Researcher: The target is the Corynebacterium RNA polymerase sigma factor YlaC: MRDRFTRYYRDCYPGVLAFCRRRAPLDAAEDLTAEVFARAWRNLSNVRDPTRPLPWLYGIARNVVGEYYRSAARHPEQPAEDMGERAVAARTDAVDASIDVTRALRSLSADDQEILMLSAWEDLTPKDIAEVFNISPNTARVRIHRARTRLAQALEGVPQ

The starting minibinder has 86 residues: SYEEFMRLSREALEELKEALKGLKEDVKNGNISEEKRKLLMKWFKAMVKIFKETKDRLEKGEITPKERDEKLQEMDLMHVVIKIQI

Where do they meet?

Modeller: The binder's third helix lies against target residues including Val101, Leu105, Arg106, Leu116, Ala120, Trp121 and Leu155. Helix 1 reaches target Arg21, and helix 2 touches target Val101 and Gln160. Every structure and binding outcome here is computed, not measured.

Researcher: What does M78Q/V80Y do?

Modeller: Computed binding drops sharply. In helix 3, Met78 originally touches target Ser98 and Thr102, while Val80 nestles among target Leu105, Leu116, Met117, Ala120 and Trp121. Tyrosine may be too bulky there, but the mutant has no reliable pose, and either mutation could be responsible.

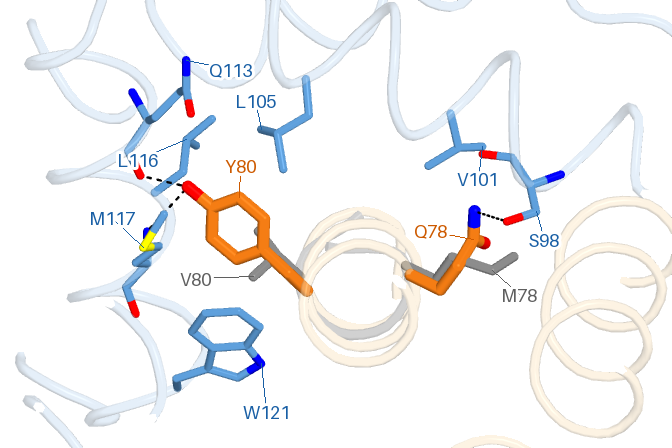
M78Q/V80Y near target Ser98, Leu105 and Trp121, with old side chains gray, new ones orange and target residues blue. In every panel, a dashed line is a polar contact in that particular model; some don't hold up in repeat predictions, and the text doesn't count them.

Researcher: And E4Q?

Modeller: Predicted binding holds steady. This helix 1 position trades a salt bridge with target Arg21 for contact with target Leu26, so the bridge seems dispensable.

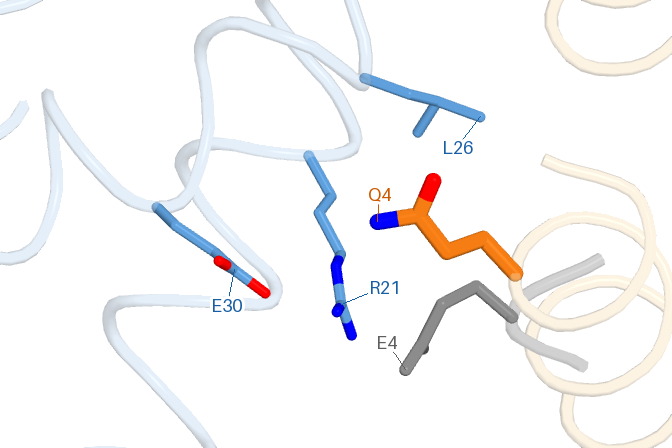
E4Q beside target Arg21, Leu26 and Glu30.

Researcher: What about V81Y/K83M?

Modeller: It is predicted to weaken binding greatly. In helix 3, Val81 contacts target Val101, Leu105 and Leu155, while Lys83 hydrogen-bonds to the target's Ala120 backbone and pairs with its Asp123. Crowding by tyrosine or losing lysine's polar contacts could matter, though no dependable pose shows which.

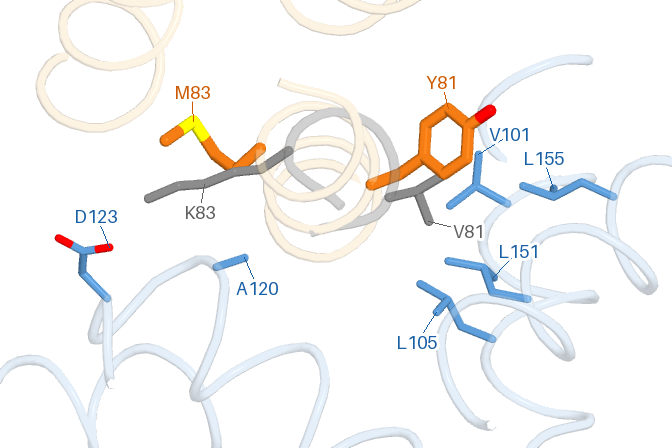
V81Y/K83M with target Val101, Leu105, Asp123 and Leu155.

Researcher: How does L8K/W43K fare?

Modeller: It is expected to reduce affinity severely. In helix 1, Leu8's packing against target Arg21 becomes a hydrogen bond to that residue's backbone. In helix 2, Trp43 touches target Val101 and Leu155, but lysine keeps only Val101. A charge may suit that hydrophobic patch poorly, although neither mutation is isolated.

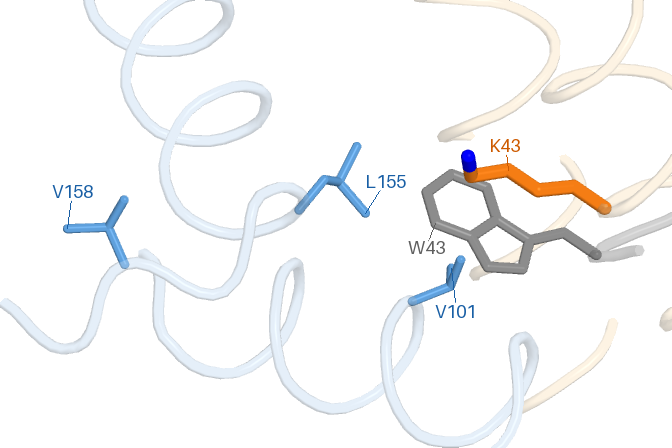
W43K near target Val101, Leu155 and Val158.

Researcher: What happens with S9A?

Modeller: Computed binding is essentially unchanged. Neither side chain at this helix 1 position makes lasting target contact. The starting design remains the running best.

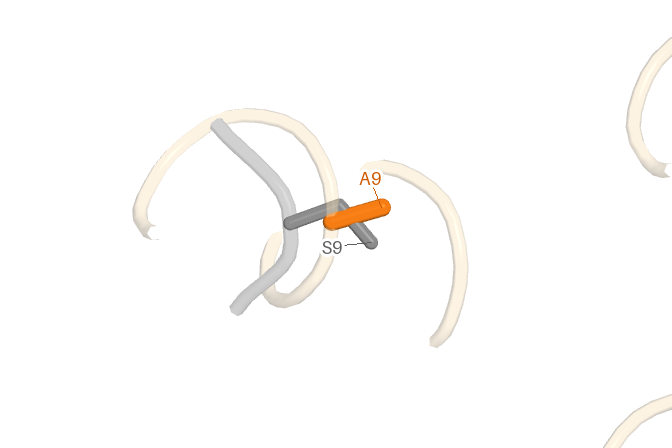
S9A, with no target residue near enough to draw.

Researcher: And D76Y/L77D?

Modeller: This mutant is predicted to improve binding and becomes the running best. In helix 3, Tyr76 keeps aspartate's contact with target Trp121 and adds target Arg22. Asp77 still touches target Thr102 and Leu105, but forms a salt bridge with target Arg106, where leucine only packed. Binder Gln73 loses its hydrogen bond to that arginine. The broad aromatic ring, the charge pairing or both may explain the gain.

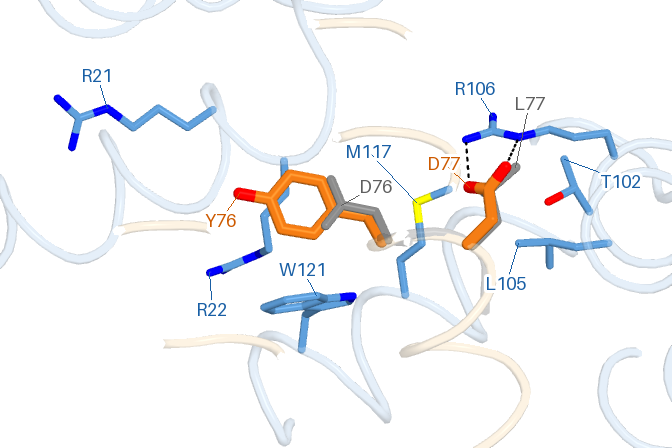
D76Y/L77D with target Arg22, Arg106 and Trp121.

Researcher: What does D77E/Q85F do on that background?

Modeller: Expected affinity stays about level, so neither is kept. Glu77 preserves the bridge to target Arg106. Near the end of helix 3, Phe85 adds target Leu151 and Ala152 to glutamine's contact with target Leu155. Binder Val80 and Val81 each lose a contact, perhaps offsetting that.

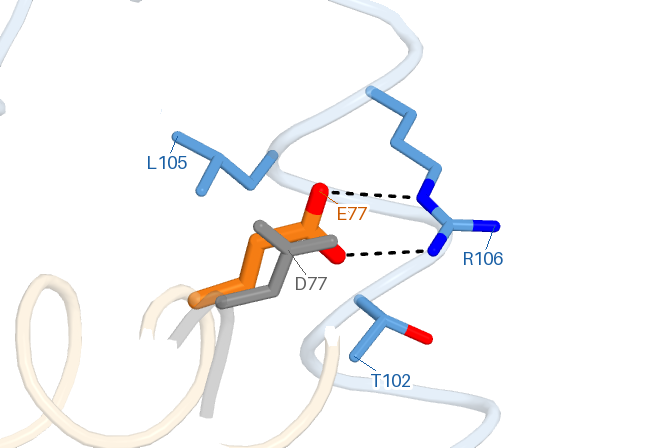
D77E beside target Thr102, Leu105 and Arg106.

Researcher: How about M6R/E53K?

Modeller: Predicted binding is much the same, and the running best stands. These positions, in helices 1 and 2, have no consistent target contact before or after.

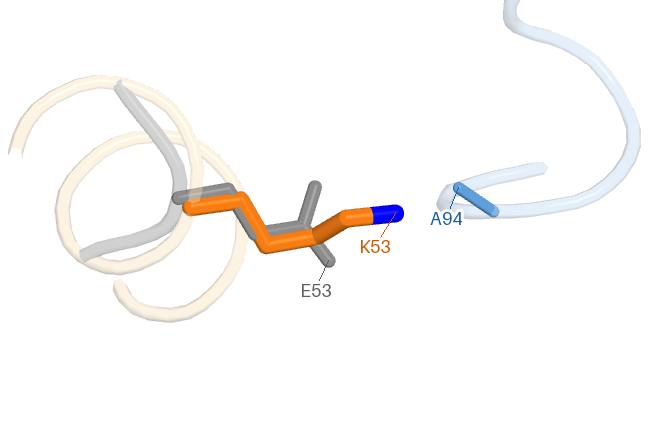
E53K near target Ala94.

Researcher: And K24Y/E74Q?

Modeller: Computed binding hardly moves, so neither carries forward. Position 24 in helix 1 stays out of contact. In helix 3, Glu74 only grazes target Ser98 and Thr102, while glutamine rests against target Ala89 without evident benefit.

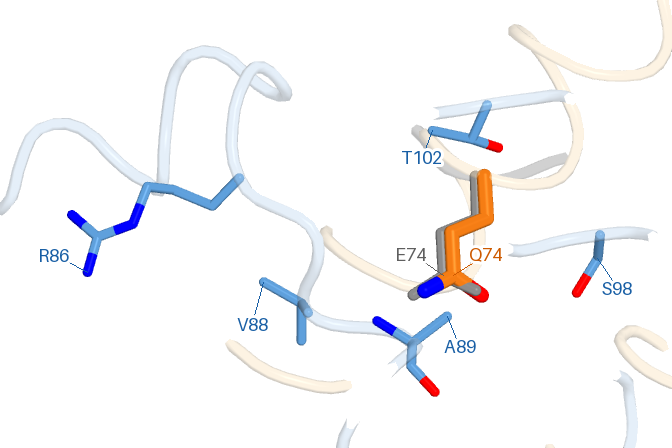
E74Q with target Ala89, Ser98 and Thr102.

Researcher: What comes of G22E/H79F?

Modeller: The pair is expected to enhance affinity, and both join the running best. Position 22 in helix 1 makes no persistent target contact either way. In helix 3, His79 touches target Trp121, and phenylalanine reaches target Ala120 too. A nonpolar ring plausibly suits that surface better, though Glu22 could contribute by stabilizing its helix.

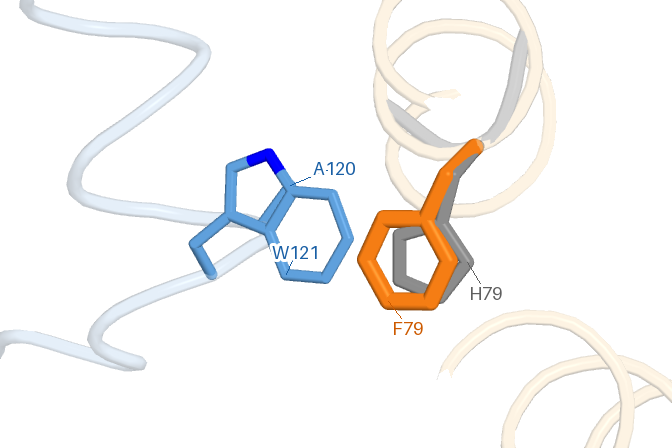
H79F against target Ala120 and Trp121.

Researcher: What if S9A/E74Q are combined?

Modeller: No real change in binding is predicted, and both are left behind. Binder Ala9 still has no target partner. Gln74 now touches target Met83 and hydrogen-bonds to target Ser98, which glutamate only brushes, apparently to little effect.

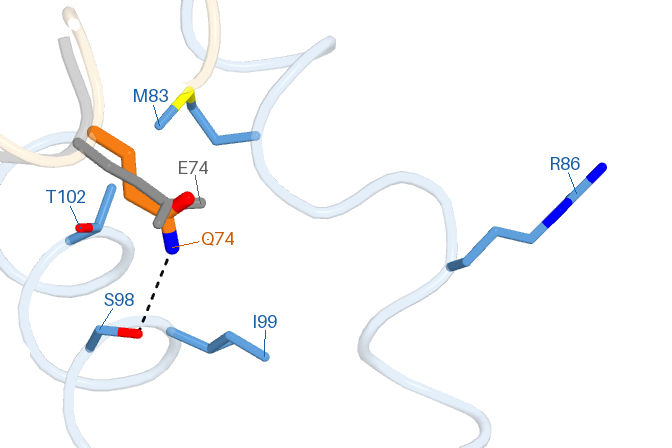
E74Q near target Met83, Ser98 and Thr102.

Researcher: And V81Y/I84P?

Modeller: This is predicted to impair binding severely, leaving no trustworthy pose. In the running best, Ile84 contacts target Leu116, Ala120, Arg148 and Leu151, and its backbone hydrogen-bonds to that arginine. Proline may distort helix 3, while tyrosine may overfill Val81's site. Both mutants containing V81Y fare badly, but neither isolates it.

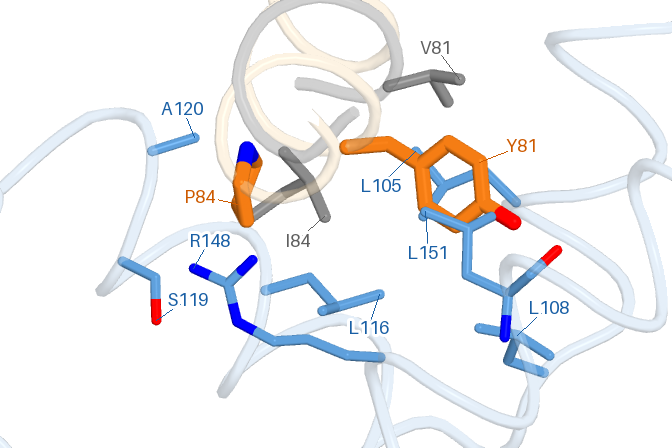
V81Y/I84P laid onto the earlier design's pose, near target Leu105, Leu116, Arg148 and Leu151.

Researcher: How does L8W/V80M do?

Modeller: Computed binding goes down steeply. Binder Leu8 touches target Arg21 and Leu26, whereas tryptophan meets target Trp121. Binder Met80 keeps most of valine's partners but loses target Ala120. Contacts shift elsewhere too, suggesting that one or both larger side chains disturb the fit.

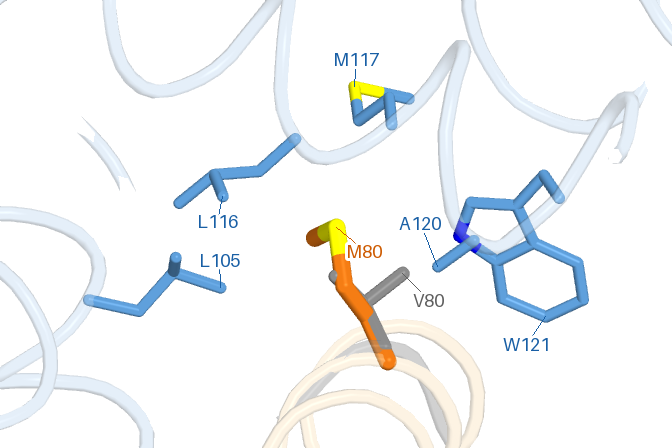
V80M among target Leu105, Leu116, Met117, Ala120 and Trp121.

Researcher: What about D69Q/Q73K?

Modeller: Predicted affinity is about the same, leaving the running best in place. In helix 3, Gln69 retains aspartate's hydrogen bond to the target's Leu26 backbone, while its packing moves to target Pro25. Gln73 only skims the target, and lysine brings a like charge near target Arg106, without an evident net cost.

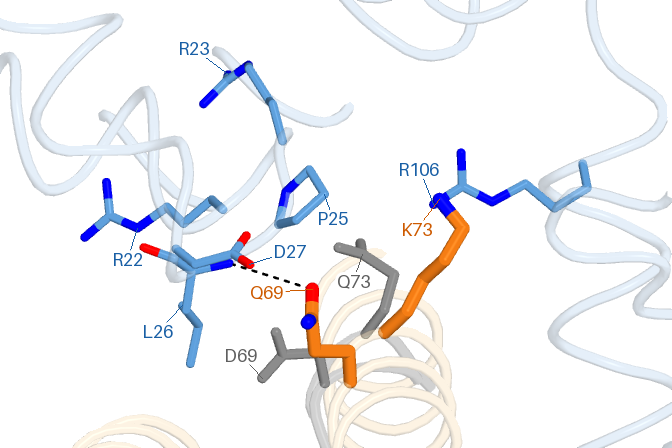
D69Q/Q73K with target Pro25, Leu26 and Arg106.

Researcher: And G30A?

Modeller: It is predicted to strengthen binding and is kept. This loop position has no stable target contact as either residue. Elsewhere, binder Arg7 and Glu11 gain salt bridges to target Glu30 and Arg21 respectively, while binder Glu4 loses its bridge. Alanine may restrict the loop and reposition helix 1, but no direct contact explains the gain.

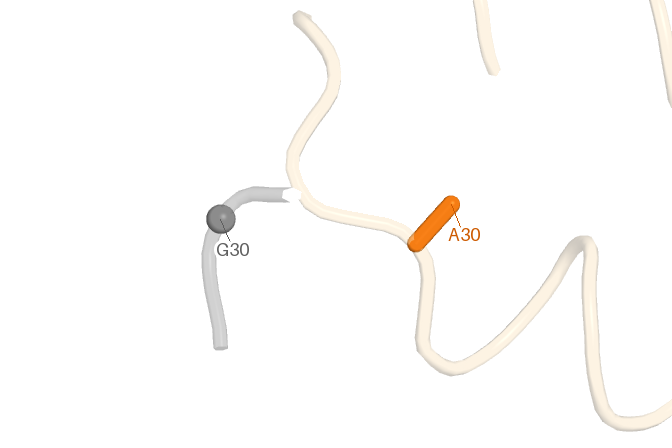
G30A, with the old binder laid onto the new pose and no target residue close enough to draw.

Researcher: Which design is best overall?

Modeller: The one carrying G22E/G30A/D76Y/L77D/H79F, with far stronger predicted binding than the start and a confidently modelled interface: SYEEFMRLSREALEELKEALKELKEDVKNANISEEKRKLLMKWFKAMVKIFKETKDRLEKGEITPKERDEKLQEMYDMFVVIKIQI

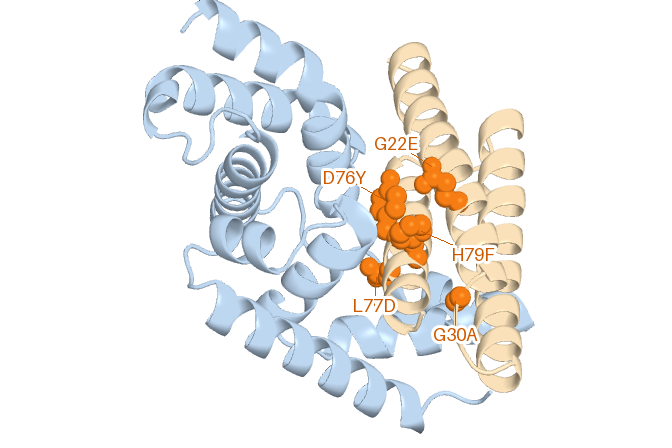
The final complex, with the target pale blue, the binder pale orange and side chains differing from the start as orange spheres.

Researcher: So what does this target want from a binder?

Modeller: The predictions favor a third helix with compact hydrophobic Val80, Val81 and Ile84 against the target surface around Leu105, Leu116 and Leu151, supported by binder Trp43. They favor aromatic rings at binder positions 76 and 79 beside target Trp121, and an acid at 77 facing target Arg106, though these arrive in paired mutations. Binder Leu8 contacts target Leu26, and alanine is preferred to glycine at binder loop position 30.

The changes to avoid, all inferred from double mutants, are larger side chains at binder positions 80 and 81, proline at 84, lysine at 43, lysine or tryptophan at 8, and possibly replacing Met78 or Lys83.